Designing a nanobody against a helix-turn-helix protein

Target, a helix-turn-helix protein or one domain of it: MGKFPERLRKLREERKMKRYILSQVCGLHSDAIRRYERGESEPDLASIIAIANFFEVSLDYLVGRADYR

Starting nanobody (VHH, 125 residues): EVQLVESGGGLVQPGGSLRLSCAASGFTNPNVVMAWFRQAPGKEREGVSGIITSDGSTYYADSVKGRFTISSDNAKNTVYLQMNSLRPEDTAVYYCARGPPFGGIRLPEEYYAYWGKGTLVTVSS

Structure prediction before any mutation:
Amino acid sequence: MGKFPERLRKLREERKMKRYILSQVCGLHSDAIRRYERGESEPDLASIIAIANFFEVSLDYLVGRADYR
Amino acid sequence: EVQLVESGGGLVQPGGSLRLSCAASGFTNPNVVMAWFRQAPGKEREGVSGIITSDGSTYYADSVKGRFTISSDNAKNTVYLQMNSLRPEDTAVYYCARGPPFGGIRLPEEYYAYWGKGTLVTVSS
Repeated sequence: MGKFPERLRKLREERKMKRYILSQVCGLHSDAIRRYERGESEPDLASIIAIANFFEVSLDYLVGRADYR
Repeated sequence: EVQLVESGGGLVQPGGSLRLSCAASGFTNPNVVMAWFRQAPGKEREGVSGIITSDGSTYYADSVKGRFTISSDNAKNTVYLQMNSLRPEDTAVYYCARGPPFGGIRLPEEYYAYWGKGTLVTVSS
């Protein structure tokens, strides 16, 4: 997933959100964001879309294909 | 760039009216909750009103029901709070917030992804 863990952490920290809160608002297991940020697992398509929709950023930004959000 | 910008705050006498605006720019999701929160000096921030932009469902705090009206102009990406019959206890910084409509409209403030900088409303004789 390239830059995804780094960009996820940046987006979350900019909004001062706890990891488990972000998991909840995205409809994920409470530990999911922690595992994604640590590179211990990768989100499926539905999960990464939910994260992009929550932050209202492009998928390309989130996965590191673009530098513009 | 995503941005929420409040405007319309000011000084008003008790019994007066103000209309707050929250202009949203750079956002693309048509199905969100837009909400107003307020924080009076020395108090915790509290929810005032909210609206689901896709269906127009609204919420009001008991303290403002019948006096405040929230509305949305989706073509302008702007939410309004019409505040009538203003009282000194309505004095606060008013914040616009934007978040997903998970399970309802009245969400805890930590669930909102985006916040404006706030606009000050002072109600004083």

The site on the target comprises R15, I21, Q24, V25, C26, N53, F54 and F55 in helices, and M17, G27 and E56 in loops. The nanobody approaches it with CDR1 and CDR3. Residues are numbered sequentially along each chain, without an antibody numbering scheme. All structures and effects described here come from a structural model and, though plausible, have not been checked by experiment.

Each design makes one or two changes to the nanobody and is compared with the template, the best design up to that point. The starting nanobody is the first template.

Design 1. V32E puts an acid in CDR1, where the valine only grazes target E56. The change is predicted to be deleterious, and the template stays. The model cannot place the variant reliably, but repulsion between the two glutamates is a plausible cause.

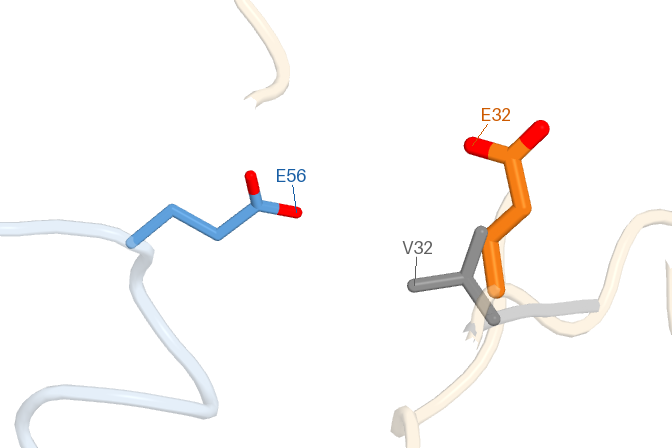
V32E beside target E56, with the old side chain in gray, the new one in orange and the target's residues in blue. Dashes in these pictures mark polar contacts in a single prediction; some don't hold up in repeat predictions, and the text doesn't count them.

Design 2. N29F in CDR1 is combined with F102L in CDR3. N29 lies against target E56 and hydrogen-bonds to it through its own backbone, while F102 rests on target V25. Predicted affinity falls, and neither change is kept. The binding mode becomes uncertain, and this design alone cannot separate added bulk at 29 from reduced bulk at 102.

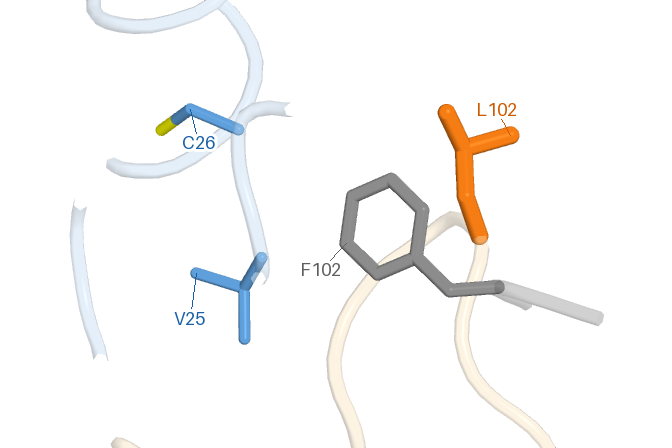
F102L with target V25 and C26.

Design 3. T28Y replaces a CDR1 threonine whose backbone hydrogen-bonds to target E56. The change is predicted to be neutral and is not carried forward. The bond survives, as suits a main-chain interaction, and the ring lies against target E56 and V57. Nanobody V2 also meets E56, and nanobody E1 forms a salt bridge with target R69 while coming close to the like-charged target E14. These additions appear to bring no net gain.

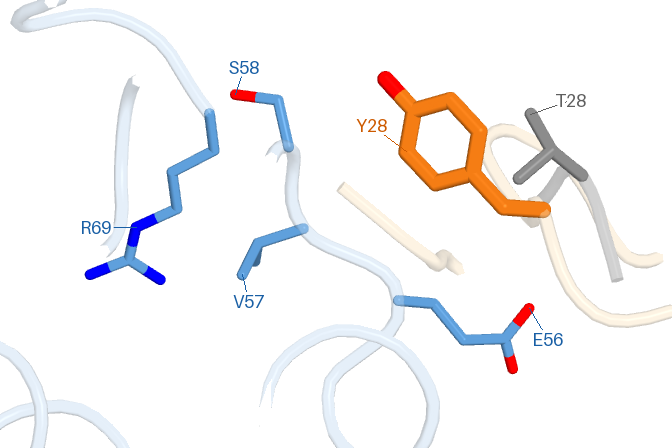
T28Y with target E56, V57, S58 and R69.

Design 4. N29F is made alone, at the asparagine that touches target E56 and bonds to it through the backbone. It ranks lower than the template and has no dependable pose. A large hydrophobic ring probably fits poorly in this close, polar spot. N29F could therefore account for design 2, which leaves the effect of F102L open.

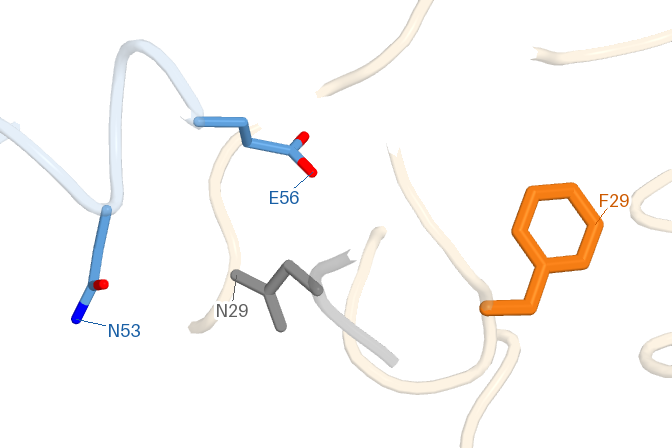
N29F, laid onto the earlier design's pose, with target N53 and E56.

Design 5. A113D and Y114S alter neighbors in CDR3. A113 sits against target F54; Y114 lies along target R15 and hydrogen-bonds both to it and to the backbone of target F55. The pair is predicted to impair binding and is dropped. The model finds no settled arrangement. Either a charge beside the nonpolar F54 or the loss of the ring at 114 could be responsible.

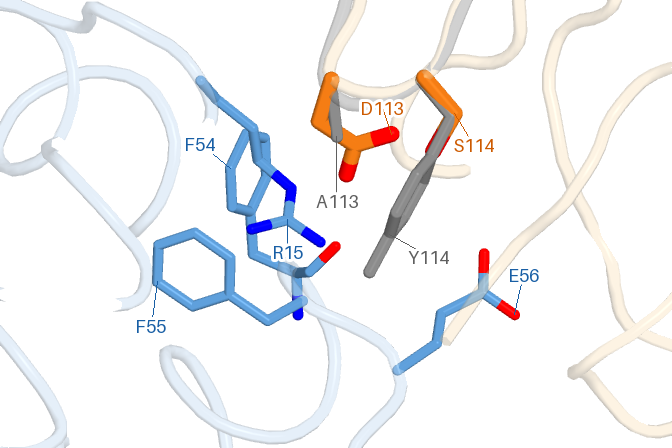
A113D and Y114S, laid onto the earlier design's pose, with target R15, F54, F55 and E56.

Design 6. R98E reverses the charge of a CDR3 arginine that forms a salt bridge with target E56. Predicted affinity falls, so the arginine stays. No reliable complex emerges, probably because an attraction has become a repulsion. As in design 1, an acid near E56 seems unwelcome.

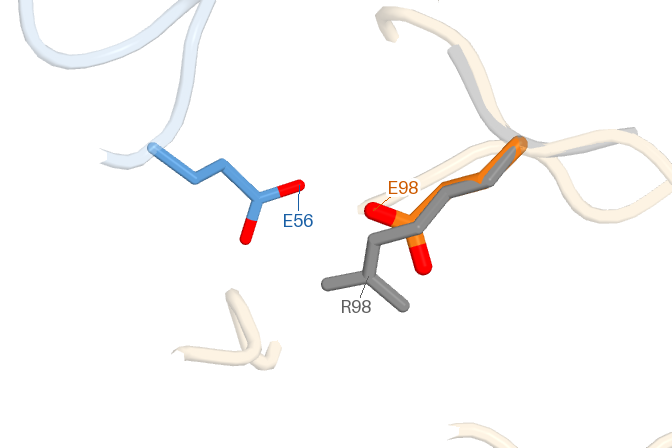
R98E, laid onto the earlier design's pose, with target E56.

Design 7. Y111T and Y114F replace two CDR3 tyrosines. Y111 covers target I21 and V25 and hydrogen-bonds to Q24, while Y114 touches target R15 and bonds to it and to the F55 backbone. This design ranks lower and is set aside, its pose uncertain. Threonine is likely too short to cover the same helical surface, and phenylalanine lacks the hydroxyl, but the two effects are not separated here.

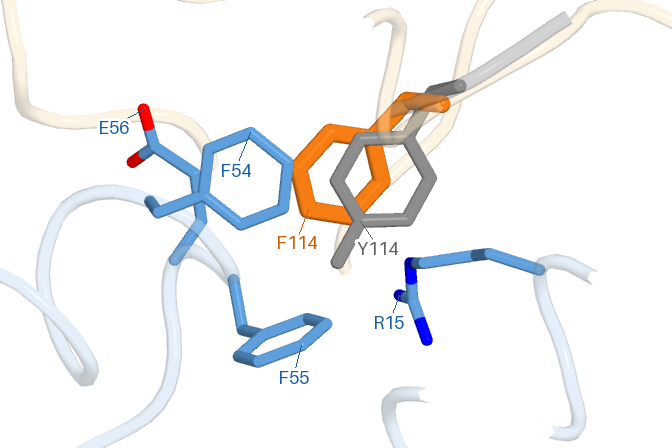
Y114F with target R15, F54, F55 and E56.

Design 8. A113Y puts a large ring in place of the CDR3 methyl group that meets target F54. The change is predicted to be deleterious, and alanine is retained. The model gives no trustworthy placement. The likely explanation is that the space against F54 is too tight for tyrosine.

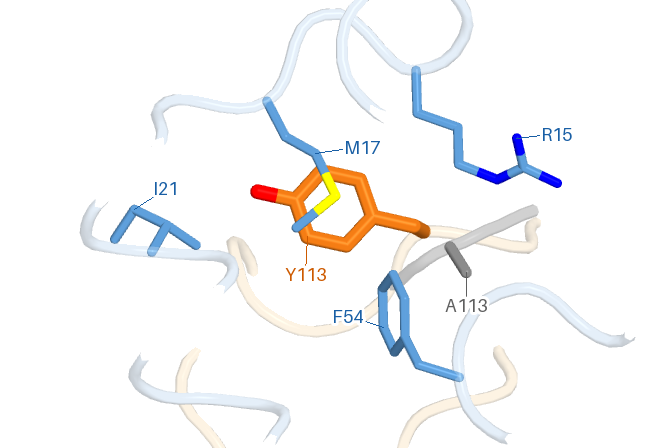
A113Y with target R15, M17, I21 and F54.

Design 9. N29S shortens the CDR1 asparagine that lies against target E56 and makes a backbone hydrogen bond to it. Predicted affinity is about unchanged, and the template stays. Serine still touches E56, although the bond is gone. Together with design 4, this suggests that a small polar residue fits here and that this particular bond is dispensable.

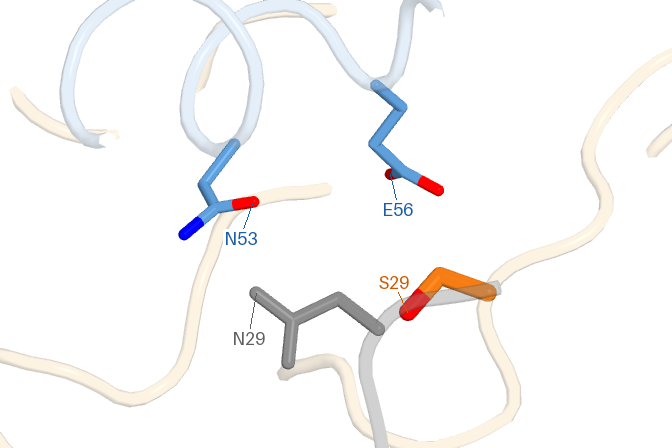
N29S with target N53 and E56.

Design 10. F27Y adds a hydroxyl to a CDR1 ring that rests against target E56. It is predicted to be beneficial and becomes the template. Y27 itself only brushes E56, while nanobody V2 now meets that residue and nanobody E1 forms a salt bridge with target R69. Both contacts also appear in the neutral design 3, so they do not clearly explain the gain.

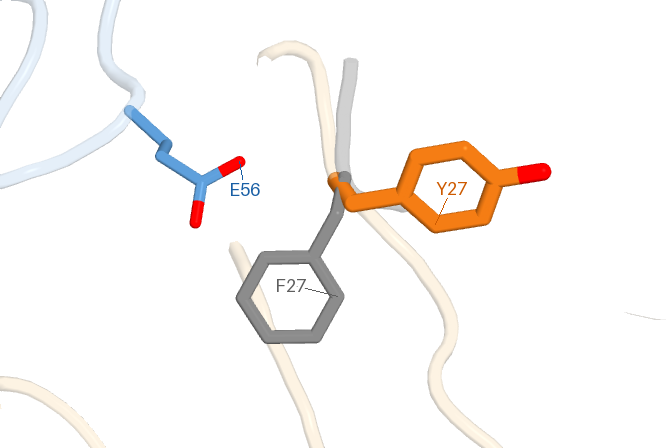
F27Y with target E56.

Design 11. F102G removes a CDR3 side chain that, in the current template, lies over target Q24 and V25. The design ranks lower and is not kept. Glycine makes no lasting contact with the target. The cost probably comes from uncovering the hydrophobic V25, and perhaps from a more flexible loop.

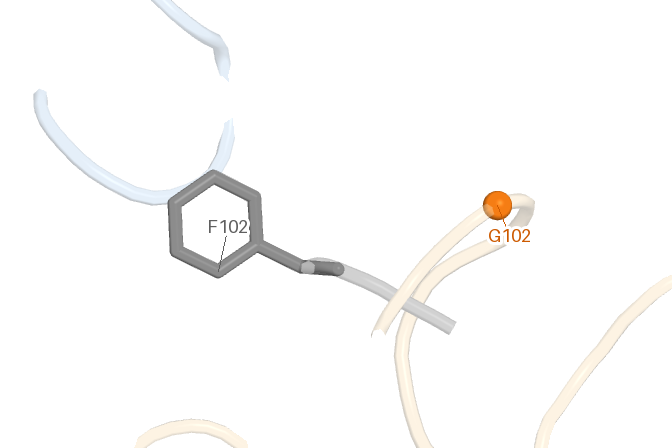
F102G, with the old nanobody laid onto the new pose and no target residue close enough to be drawn.

Design 12. T28S and N29T change the adjacent CDR1 residues whose backbones hydrogen-bond to target E56, which N29 also lies against. The pair is predicted to impair binding, leaving the template as it is. S28 loses its bond and hardly reaches E56, while T29 keeps the bond without the close fit. New contacts from nanobody Y27 to target E56 and V57, and from nanobody E1 to target R69, evidently do not compensate. A looser hold on E56 may be the cause, but neither change can be singled out.

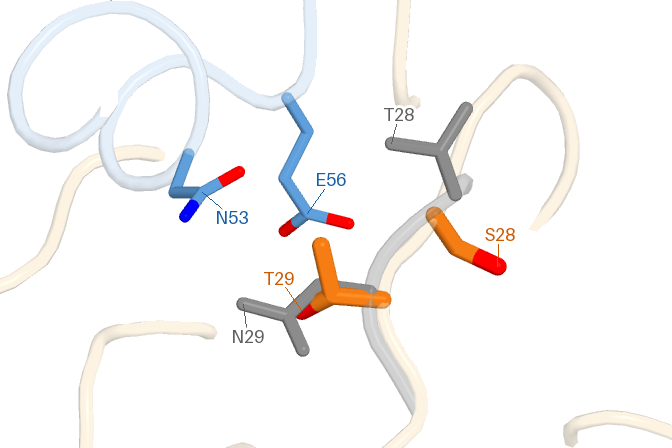
T28S and N29T with target N53 and E56.

Design 13. A113F enlarges the CDR3 alanine that touches target F54 and, in this template, hydrogen-bonds through its backbone to target R15. Predicted affinity falls sharply, and the change is discarded. The pose is no longer well defined. Since phenylalanine and tyrosine both fare poorly here, size is a likelier problem than polarity.

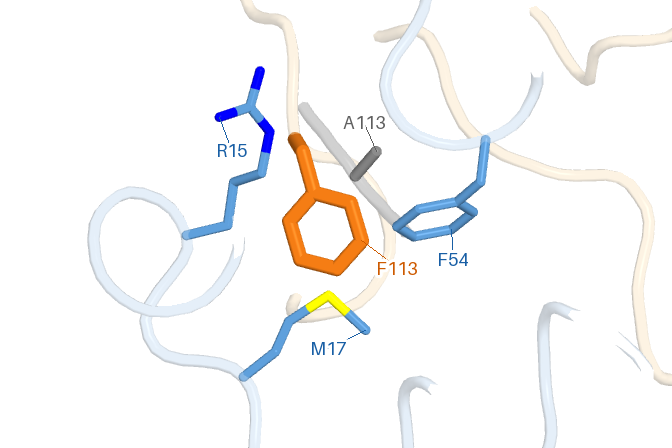
A113F with target R15, M17 and F54.

Design 14. Y114D exchanges a CDR3 tyrosine for a short acid. The tyrosine lies against target R15 and F55, with hydrogen bonds to R15 and the F55 backbone. The variant ranks far lower and is dropped, and the model cannot settle on a complex. Aspartate could in principle pair with R15, but it gives up the ring's broad surface and brings a negative charge near target E56.

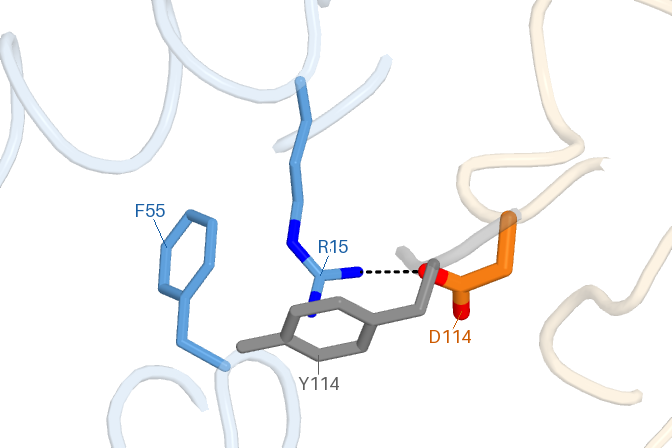
Y114D with target R15 and F55.

Design 15. Y114L places a branched hydrophobic side chain at the same tyrosine, which touches and bonds to target R15 and F55. It is predicted to be strongly deleterious, so the template stays. Again there is no reliable pose. Hydrophobicity alone seems insufficient, possibly because leucine cannot reproduce the flat face of a ring.

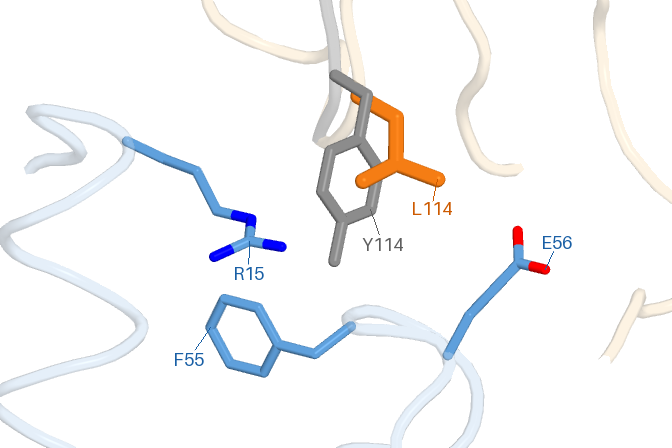
Y114L with target R15, F55 and E56.

Design 16. F102L is paired with Y114F in CDR3. F102 covers target Q24 and V25, and Y114 makes its contacts and hydrogen bonds with target R15 and F55. Predicted affinity rises, and this design becomes the template. L102 keeps contact with V25, while F114 lies against target R15, F55 and E56 without the hydrogen bonds. Neither change can be credited alone, but the result suggests that the ring at 114 matters more than its hydroxyl. Both changes appeared earlier in lower-ranking pairs (designs 2 and 7), where their partners may have been the problem.

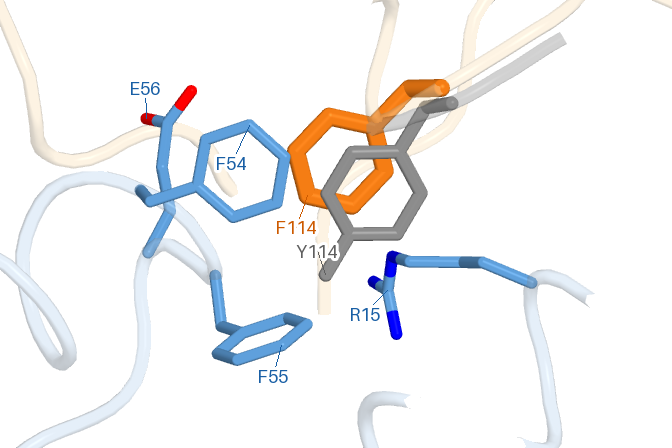
Y114F with target R15, F54, F55 and E56.

Design 17. P100V and G103L alter the middle of CDR3. P100 touches target V25 and F54 in this template, whereas G103 has no persistent contact. The pair is predicted to improve binding greatly and gives the new template. V100 keeps both of the proline's partners, and L103 settles onto target Q24 and V25 as L102 loses contact with V25. Leucine at 103 may cover this helix better, and replacing proline and glycine may reshape the loop, though their separate contributions are unknown.

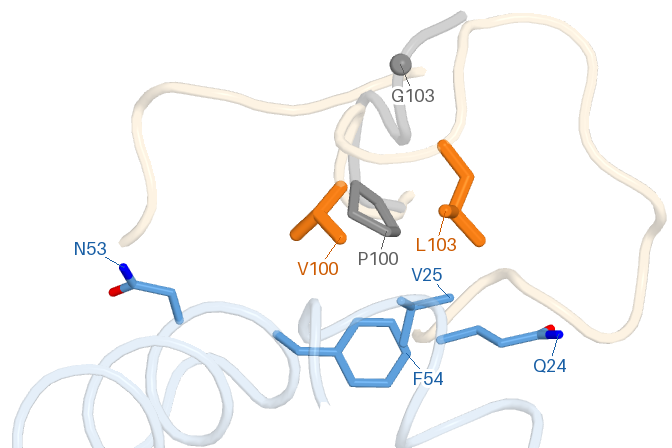
P100V and G103L with target Q24, V25, N53 and F54.

Design 18. L103V shortens the CDR3 leucine lying on target Q24 and V25, and F114Y restores the hydroxyl to a ring that now touches target F55 and E56. The design ranks lower, and neither change is kept. V103 retains the same partners. Y114 touches R15 and F55 and regains its hydrogen bonds to both, but no longer meets E56. Valine may cover the helix less fully, or the bonds may not repay the cost of taking the hydroxyl out of water.

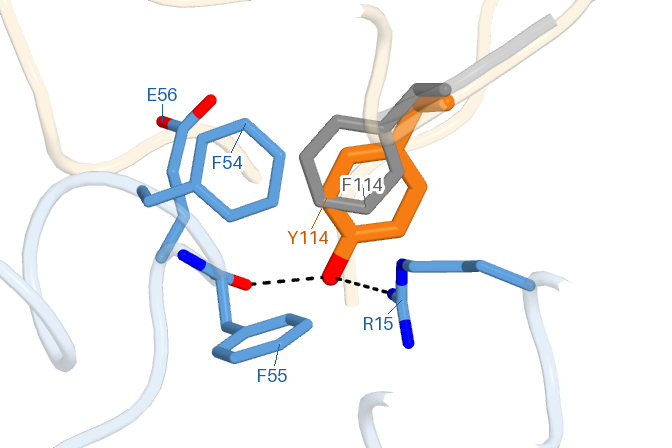
F114Y with target R15, F54, F55 and E56.

The best design overall is design 17, which carries F27Y, P100V, F102L, G103L and Y114F. It ranks far higher than the starting nanobody, and its interface is modelled with confidence.

Final sequence: EVQLVESGGGLVQPGGSLRLSCAASGYTNPNVVMAWFRQAPGKEREGVSGIITSDGSTYYADSVKGRFTISSDNAKNTVYLQMNSLRPEDTAVYYCARGVPLLGIRLPEEYYAFWGKGTLVTVSS

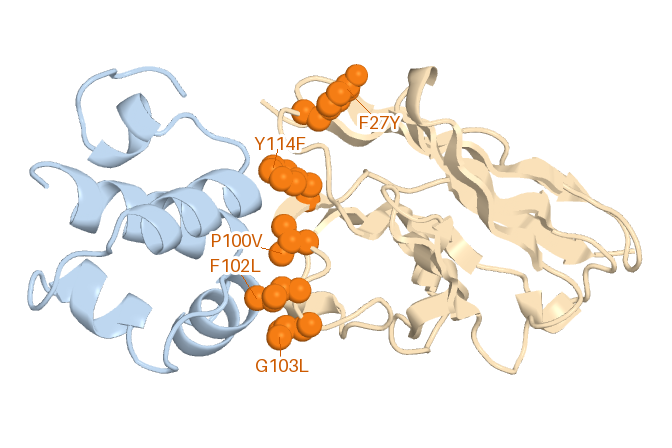
The final complex, with the target in pale blue, the nanobody in pale orange and the side chains that differ from the start as orange spheres.

Against this target, the predictions favor a polar hold on E56 next to hydrophobic cover of I21, V25 and F54. Target E56 is held by the positive charge of nanobody R98 and the backbones of T28 and N29, with V2 alongside; N29 also bonds to the backbone of target N53. Tyrosine is preferred to phenylalanine at nanobody position 27, and position 29 suits asparagine or serine. Acids at 32 or 98 and a bulky ring at 29 are disfavored.

In CDR3, the favored arrangement has V100 against target V25 and F54, L103 over Q24 and V25, and Y111 spanning I21, Q24 and V25 with a hydrogen bond to Q24. Stripping hydrophobic cover from V25 is predicted to be costly. Position 113 is best left as alanine, close against target F54 with its backbone bonded to R15, and large rings there should be avoided. Position 114 does call for an aromatic ring beside target F55: the best design has phenylalanine, while aspartate and leucine are strongly disfavored.